# Fitting a nanobody to an acidic enzyme surface

How can a binder grip a surface where negatively charged side chains lie beside a few hydrophobic ones? Carboxylates are costly to take out of water without a polar partner, while nonpolar groups need a close fit. This site on the Halolamina pyrimidine (deoxy)nucleoside triphosphate pyrophosphohydrolase poses both problems.

Target sequence: MSRQFAVTQKAVLFGPERRLLLLENEAGVWELPGGQLHTGEQPVPGLQRAIRETTGLDASVDGPILNSAWEIDEGGAFAAVYRARSPTEQATLAGDHVRAVWLAPDEALERDLNSTQKRAIELAGDS

Starting nanobody: QVQLQESGGGLVQAGGSLRLSCTTSGFTFSDGALSWFRQAPGEEREFVGAIIPKYNGTYYADSVKGRFTISRDNAKNTFYLQMNSLKTEDTAVYYCAAAGLSSRRIRRPESYDYWGQGTQVTVSS

The predicted pose of the binder on its target:
Amino acid sequence: MSRQFAVTQKAVLFGPERRLLLLENEAGVWELPGGQLHTGEQPVPGLQRAIRETTGLDASVDGPILNSAWEIDEGGAFAAVYRARSPTEQATLAGDHVRAVWLAPDEALERDLNSTQKRAIELAGDS
Amino acid sequence: QVQLQESGGGLVQAGGSLRLSCTTSGFTFSDGALSWFRQAPGEEREFVGAIIPKYNGTYYADSVKGRFTISRDNAKNTFYLQMNSLKTEDTAVYYCAAAGLSSRRIRRPESYDYWGQGTQVTVSS
């Protein structure tokens, strides 16, 4: 019996003012922008599509920062986090996100993010 | 049939530690949440923390952040609340709870469909 991973891609997405984007979903959880990779997509185009679909932003992806995998009840989840840039902070939310905020990295780290996302923000801020 | 059973409560001195367990059965929630709440006498139920497997995330009330840790052992169908640096104001009945829908506000008791019976934690000075 084979177990498979759902693949999620996220971005530490910087705007022109060196702030990064966080989104609040309907569950009241803050997270980095992104979404699931679809079959037939390459990683960078898939991440750019997910960011555009959820925020309306056109992101330039600079490269991967880290990845993580974990078990869920019916299989696994895999997340890859990238550093990315947006030419603007003018986001238009769609889907299941209810708020967007642009924060300096140290302010973003104060939000209740999972450890993988916090580590990615730390690493992206070091460069 | 979802069932939740807490254990590990008891009497502990301030500054001490205690680990609560919540054994789950019949719970298969790919996009659900598992949480701890607590209730002191005369108070409303207070969110303590949650784990959301889909997000690989743990989330905490400000009053316990840095002192309490939630973890899960899928092989044992159990999730835990490790409580360190306990204070007298942590005295309460602790409940575990589960919700099958991840889109609900996780900090609100009304979002949870299933509840355990509760276990008493008493922190003495």

All structures and outcomes here come from computer prediction, with nothing measured in an experiment. Numbering is sequential along each chain and follows no antibody scheme. Every substitution is in the binder.

At the start, the binder's CDR1 loop meets target Asp73, CDR2 lies against target Val29, Trp70 and Asn114, and CDR3 reaches target Glu24, Ala27 and Asp112. Each trial is compared with the best design so far.

## Trial 1

What does arginine in place of Ser103 do? It is predicted to be neutral and is not kept. The CDR3 serine only grazes target Glu26 and Ala27. Arginine gains a hydrogen bond with Ala27, but this joins the two backbones and makes no use of the new charge.

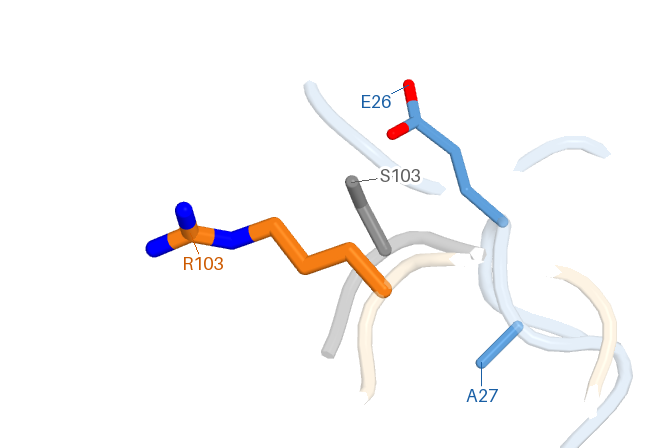
Arginine in place of Ser103 near target Glu26 and Ala27, with the old side chain gray, the new one orange and target residues blue. These views use one predicted model apiece and draw its polar contacts as dashes; some don't hold up in repeat predictions, and the text doesn't count them.

## Trial 2

How do leucine in place of Pro53, serine in place of Tyr55 and phenylalanine in place of Asn56 fare together? Computed binding goes down sharply, and all are discarded. In the original CDR2, Pro53 and Asn56 contact target Trp70, while Tyr55 engages target Asn25, Val29 and Asn114. The variant cannot be placed reliably on the target, and no single substitution can be blamed.

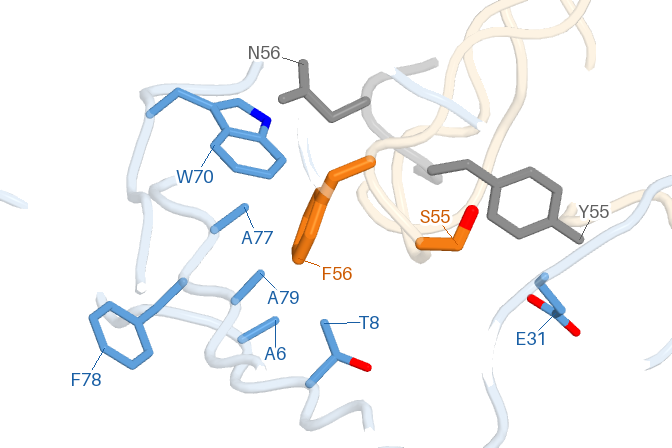
Phenylalanine in place of Asn56 and serine in place of Tyr55, with target residues including Glu31, Trp70 and Phe78.

## Trial 3

What follows from tyrosine in place of Ser30, in CDR1? Computed binding holds steady, so serine stays. Where serine brushes target Asp73 and Glu74, tyrosine rests against target Ile72 and makes a backbone hydrogen bond to Asp73. Binder Lys65 and Asn74 gain polar contacts, but binder Arg72 loses its salt bridge to target Asp73, so gains and losses may cancel.

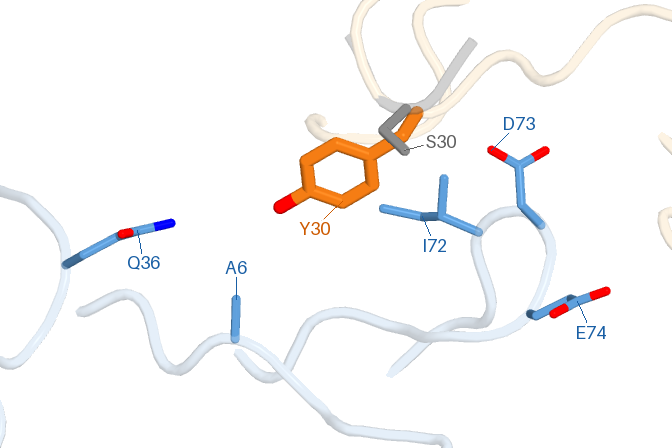
Tyrosine in place of Ser30, with target residues including Ile72, Asp73 and Glu74.

## Trial 4

What about phenylalanine in place of Pro53, tyrosine in place of Asn56 and isoleucine in place of Arg104? This variant is expected to be a much weaker binder and is dropped. Pro53 and Asn56 originally meet target Trp70, while Arg104 in CDR3 skims target Glu26 and Ala27. Two added rings might crowd Trp70, but there is no dependable model of the new complex to confirm it.

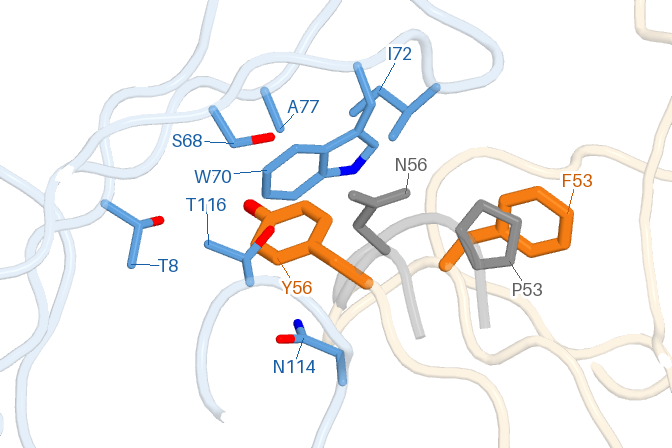
Tyrosine in place of Asn56 and phenylalanine in place of Pro53, overlaid on the earlier pose near target Trp70, Ile72 and Asn114.

## Trial 5

What happens with aspartate in place of Ser30, threonine in place of Ala99 and serine in place of Gly100? The set is predicted to be deleterious and is left behind. Asp30 makes closer contact than serine, hydrogen bonding to the backbone of target Asp73 and Glu74, but brings its negative charge near theirs. Repulsion is plausible, though the two CDR3 substitutions could matter too, despite having no steady target contact before or after.

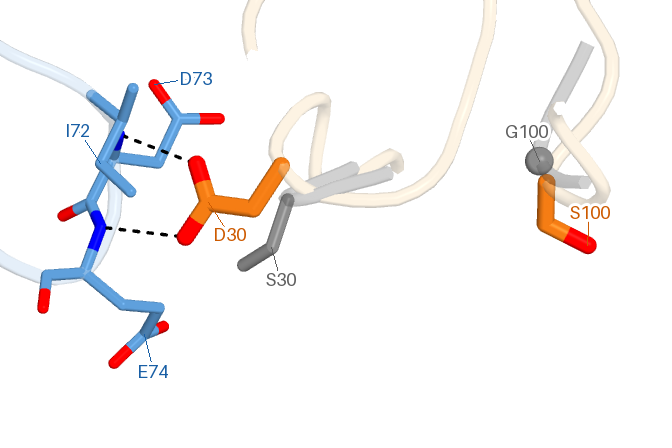
Aspartate in place of Ser30 and serine in place of Gly100, with target Ile72, Asp73 and Glu74.

## Trial 6

What does isoleucine in place of Asn56 do alone? Computed binding goes down steeply, and asparagine stays. Asn56 lies against target Trp70, whereas the variant finds no convincing position on the target. A hydrophobic side chain might seem a natural partner for tryptophan, but this spot probably needs polarity or cannot fit a branch so near the backbone.

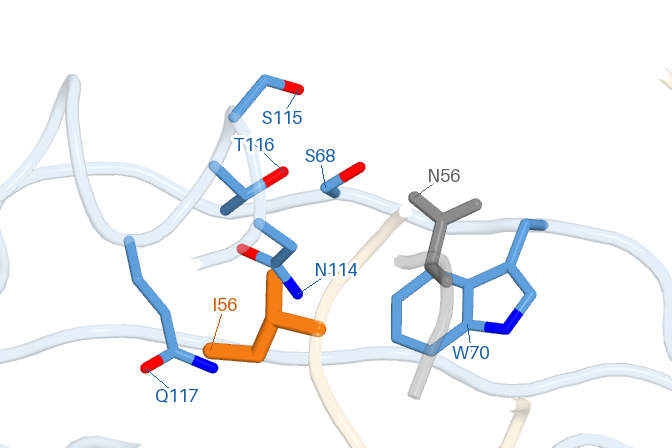
Isoleucine in place of Asn56, overlaid on the earlier pose near target Trp70, Asn114 and Thr116.

## Trial 7

How does the design respond to methionine in place of Tyr55, asparagine in place of Gly57 and leucine in place of Ile106? A far weaker binder is expected, so none is kept. Methionine lacks the ring and hydroxyl that tyrosine offers target Val29 and Asn25. Gly57 originally grazes target Asn114, and Ile106 bonds to the backbone of target Ala27. The new contacts are too uncertain to help divide the blame.

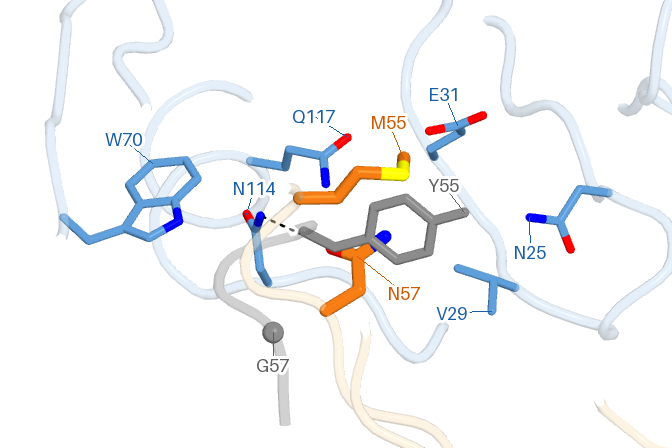
Methionine in place of Tyr55 and asparagine in place of Gly57, with target residues including Asn25, Val29 and Asn114.

## Trial 8

What is the effect of lysine in place of Arg105, in CDR3? It is predicted to be neutral, and arginine remains. The salt bridge to target Glu24 disappears, leaving lysine in faint contact with target Glu26 and Ala27, while binder Ser30 settles against target Asp73. Either the bridge contributes little or the new contact offsets its loss.

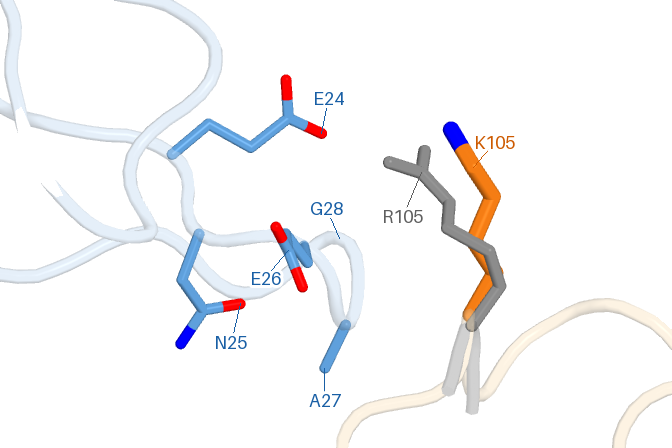
Lysine in place of Arg105, with target Glu24 through Gly28.

## Trial 9

What does tyrosine in place of Ile106 do? Computed binding goes up, making this the best design so far. This CDR3 position keeps its backbone hydrogen bond with target Ala27 and now also lies against target Gly28 and Val29. Because glycine leaves the backbone exposed, a flat ring may cover this patch well. Elsewhere, binder Ser30 gains a backbone hydrogen bond to target Asp73, and target Asp112 trades a hydrogen bond from binder Tyr60 for a salt bridge with binder Lys65.

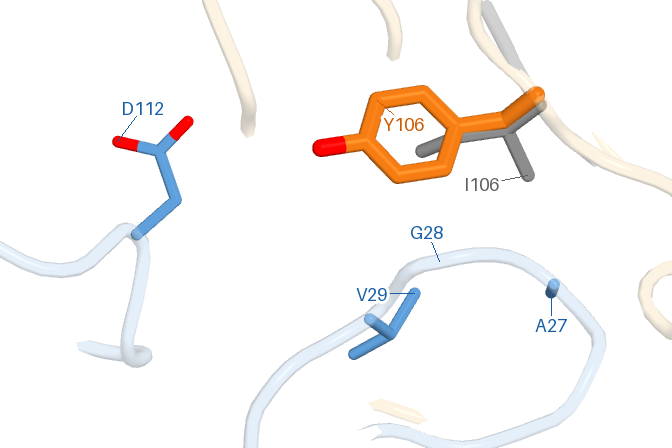
Tyrosine in place of Ile106, with target Ala27, Gly28, Val29 and Asp112.

## Trial 10

How does lysine in place of Tyr59, in CDR2, fare? It is predicted to be strongly deleterious and is rejected. Tyrosine presses against target Val29 and Asp112, while the lysine variant has no reliable docked arrangement. A positive charge near Asp112 looks attractive, but it apparently cannot replace the ring's broad surface.

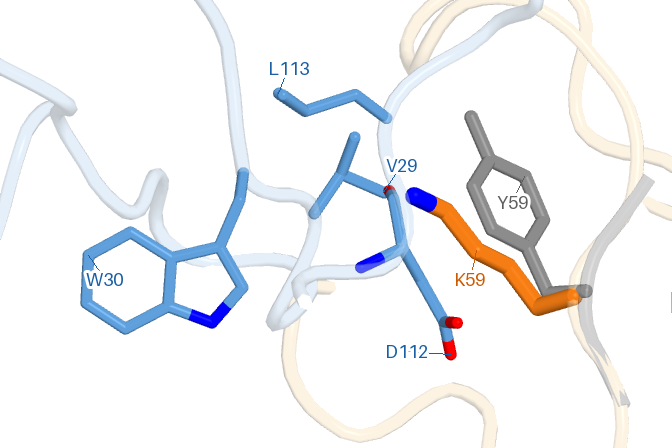
Lysine in place of Tyr59, overlaid on the earlier pose near target Val29, Trp30, Asp112 and Leu113.

## Trial 11

What happens with isoleucine in place of Arg104 by itself? Computed binding goes down, so arginine stays. Arginine only skims target Ala27, and isoleucine is similarly loose beside target Glu26 and Ala27. The contacts do not explain the loss, although longer-range attraction to the acidic surface might.

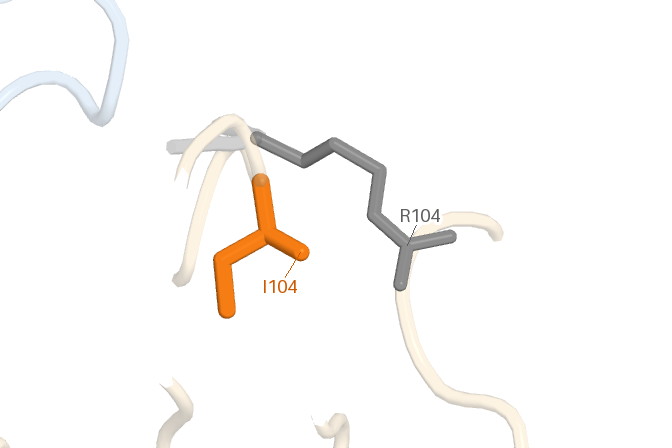
Isoleucine in place of Arg104, with no target residue close enough to draw.

## Trial 12

What about leucine in place of Phe29, in CDR1? Predicted binding is about the same, and phenylalanine is retained. A backbone hydrogen bond to target Asp73 gives way to a glancing contact, suggesting that neither this bond nor the ring is essential.

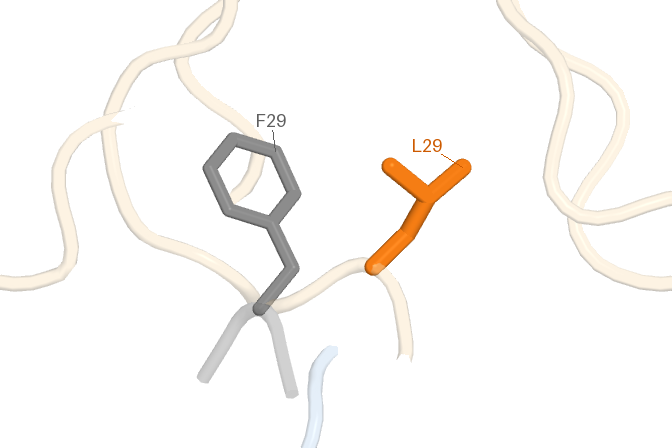
Leucine in place of Phe29, with the old binder overlaid on the new pose and no target residue close enough to draw.

## Trial 13

What comes of glycine in place of Ser30, aspartate in place of Asn56 and arginine in place of Ser103? The result is expected to be a stronger binder, and all three are carried forward. Gly30 keeps the backbone hydrogen bond to target Asp73, and Asp56 rests on target Trp70 as asparagine does. Arg103 turns a faint contact with target Glu26 into packing and a salt bridge, while binder Tyr59 slips off target Val29. The bridge may help, but Arg103 alone is neutral in trial 1, so the credit belongs to the set.

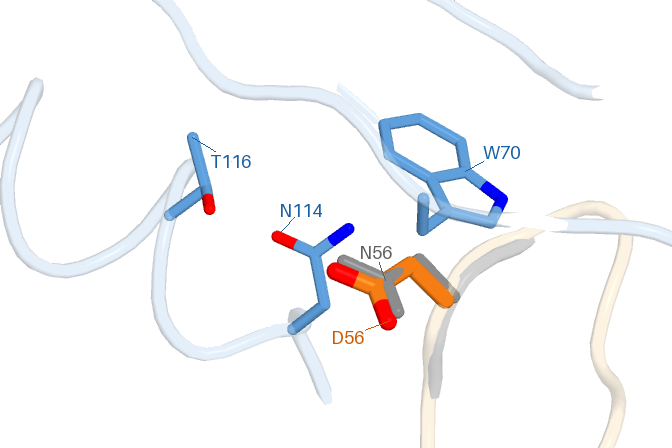
Aspartate in place of Asn56, with target Trp70, Asn114 and Thr116.

## Trial 14

What does methionine in place of Tyr55 do on its own? Computed binding goes down a long way, and tyrosine stays. Methionine keeps the backbone hydrogen bond to target Asn114, but leans on target Glu31 and gives up the hydrogen bond to target Asn25 and the packing against target Val29. New contacts from binder Tyr59 and Tyr106 do not compensate. Tyrosine's pairing of ring and hydroxyl seems to suit this mixed patch.

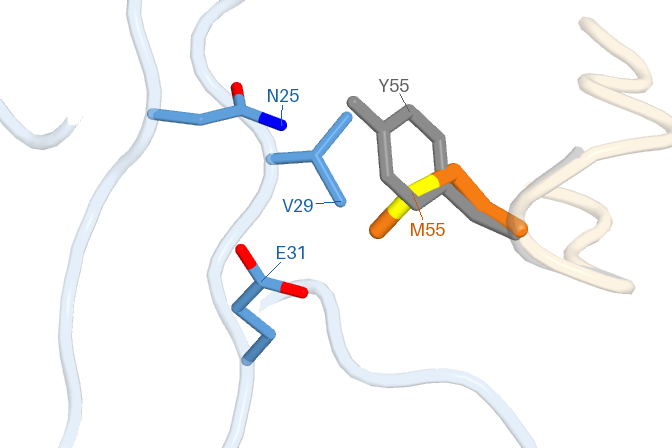
Methionine in place of Tyr55, with target Asn25, Val29 and Glu31.

## Trial 15

How do arginine in place of Ala99, serine in place of Arg103 and isoleucine in place of Tyr106 fare? Together they are predicted to be deleterious, and none is adopted. Arg99 just reaches target Ala27, where alanine has no steady contact. Ser103 still touches target Glu26 but cannot form the salt bridge, and Ile106 contacts target Ala27 and Val29 but leaves Gly28. Any of these CDR3 changes could contribute.

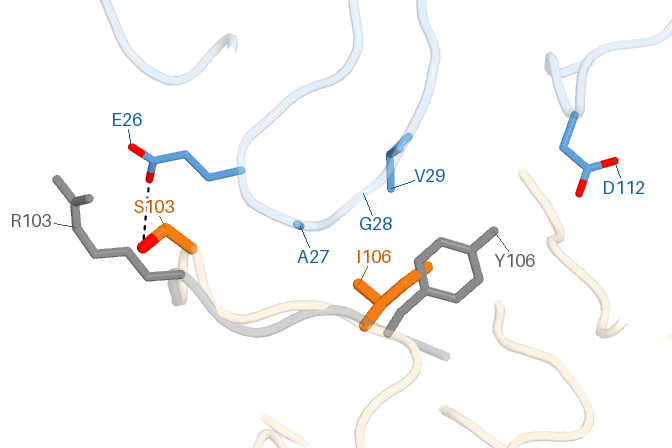
Isoleucine in place of Tyr106 and serine in place of Arg103, with target Glu26 through Val29 and Asp112.

## Trial 16

What is the effect of glycine in place of Ala99? It is predicted to be beneficial and is kept. Neither residue touches the target steadily, so direct contacts do not explain the gain. Binder Tyr59 returns to target Val29, while binder Arg103 loses its packing against target Glu26. Removing a methyl group near the base of CDR3 may let the loop settle differently.

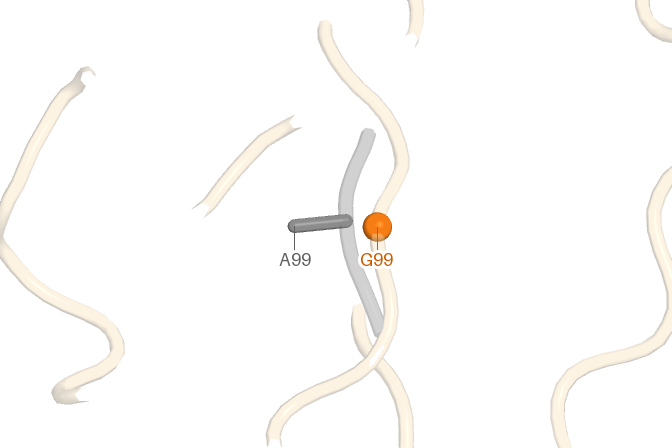
Glycine in place of Ala99, with no target residue close enough to draw.

## The resulting design

The best design overall comes from trial 16 and carries Gly30, Asp56, Gly99, Arg103 and Tyr106. It is expected to be a far stronger binder than the starting nanobody, and its interface is modelled with confidence.

Final sequence: QVQLQESGGGLVQAGGSLRLSCTTSGFTFGDGALSWFRQAPGEEREFVGAIIPKYDGTYYADSVKGRFTISRDNAKNTFYLQMNSLKTEDTAVYYCAAGGLSRRRYRRPESYDYWGQGTQVTVSS

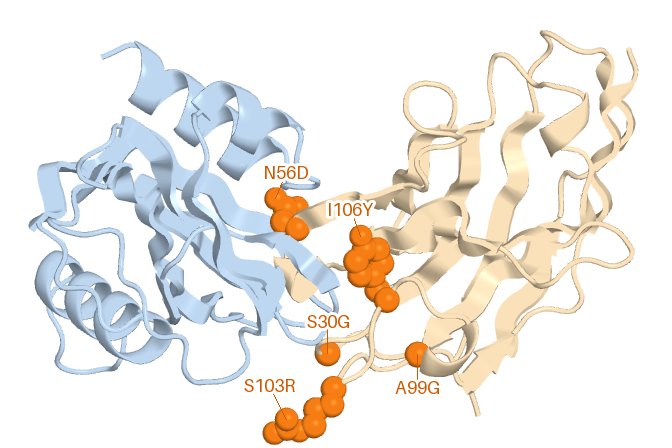
The whole final complex, with the target pale blue, the binder pale orange and side chains that differ from the start as orange spheres.

## What this target wants from a binder

The predictions favor tyrosines at binder positions 55, 59 and 106, gathered around target Val29. Tyr55 also hydrogen bonds to target Asn25, Tyr59 rests against target Asp112, and Tyr106 covers target Gly28. Beside target Trp70, they favor a compact polar residue at position 56, either asparagine or aspartate. Pro53 contacts target Trp70 and Ile72, though its own contribution is never isolated.

Positive charge appears useful around this core. Binder Lys65 and Arg107 pair with target Asp112 in the final model, and arginine is preferred to isoleucine at 104. Individual salt bridges deserve caution: the one from Arg105 to target Glu24 can go without a predicted penalty, and the one from Arg103 is not among the final contacts. Glycine is favored at 99, perhaps for loop shape, while CDR1 holds target Asp73 through backbone bonds and tolerates several side chains.

The predictions argue against giving up the ring at 55 or 59 and against bulky or hydrophobic residues at 56. Combined trials suggest, less firmly, avoiding larger residues at 53 and 99, and a negative charge at 30 beside target Asp73 and Glu74.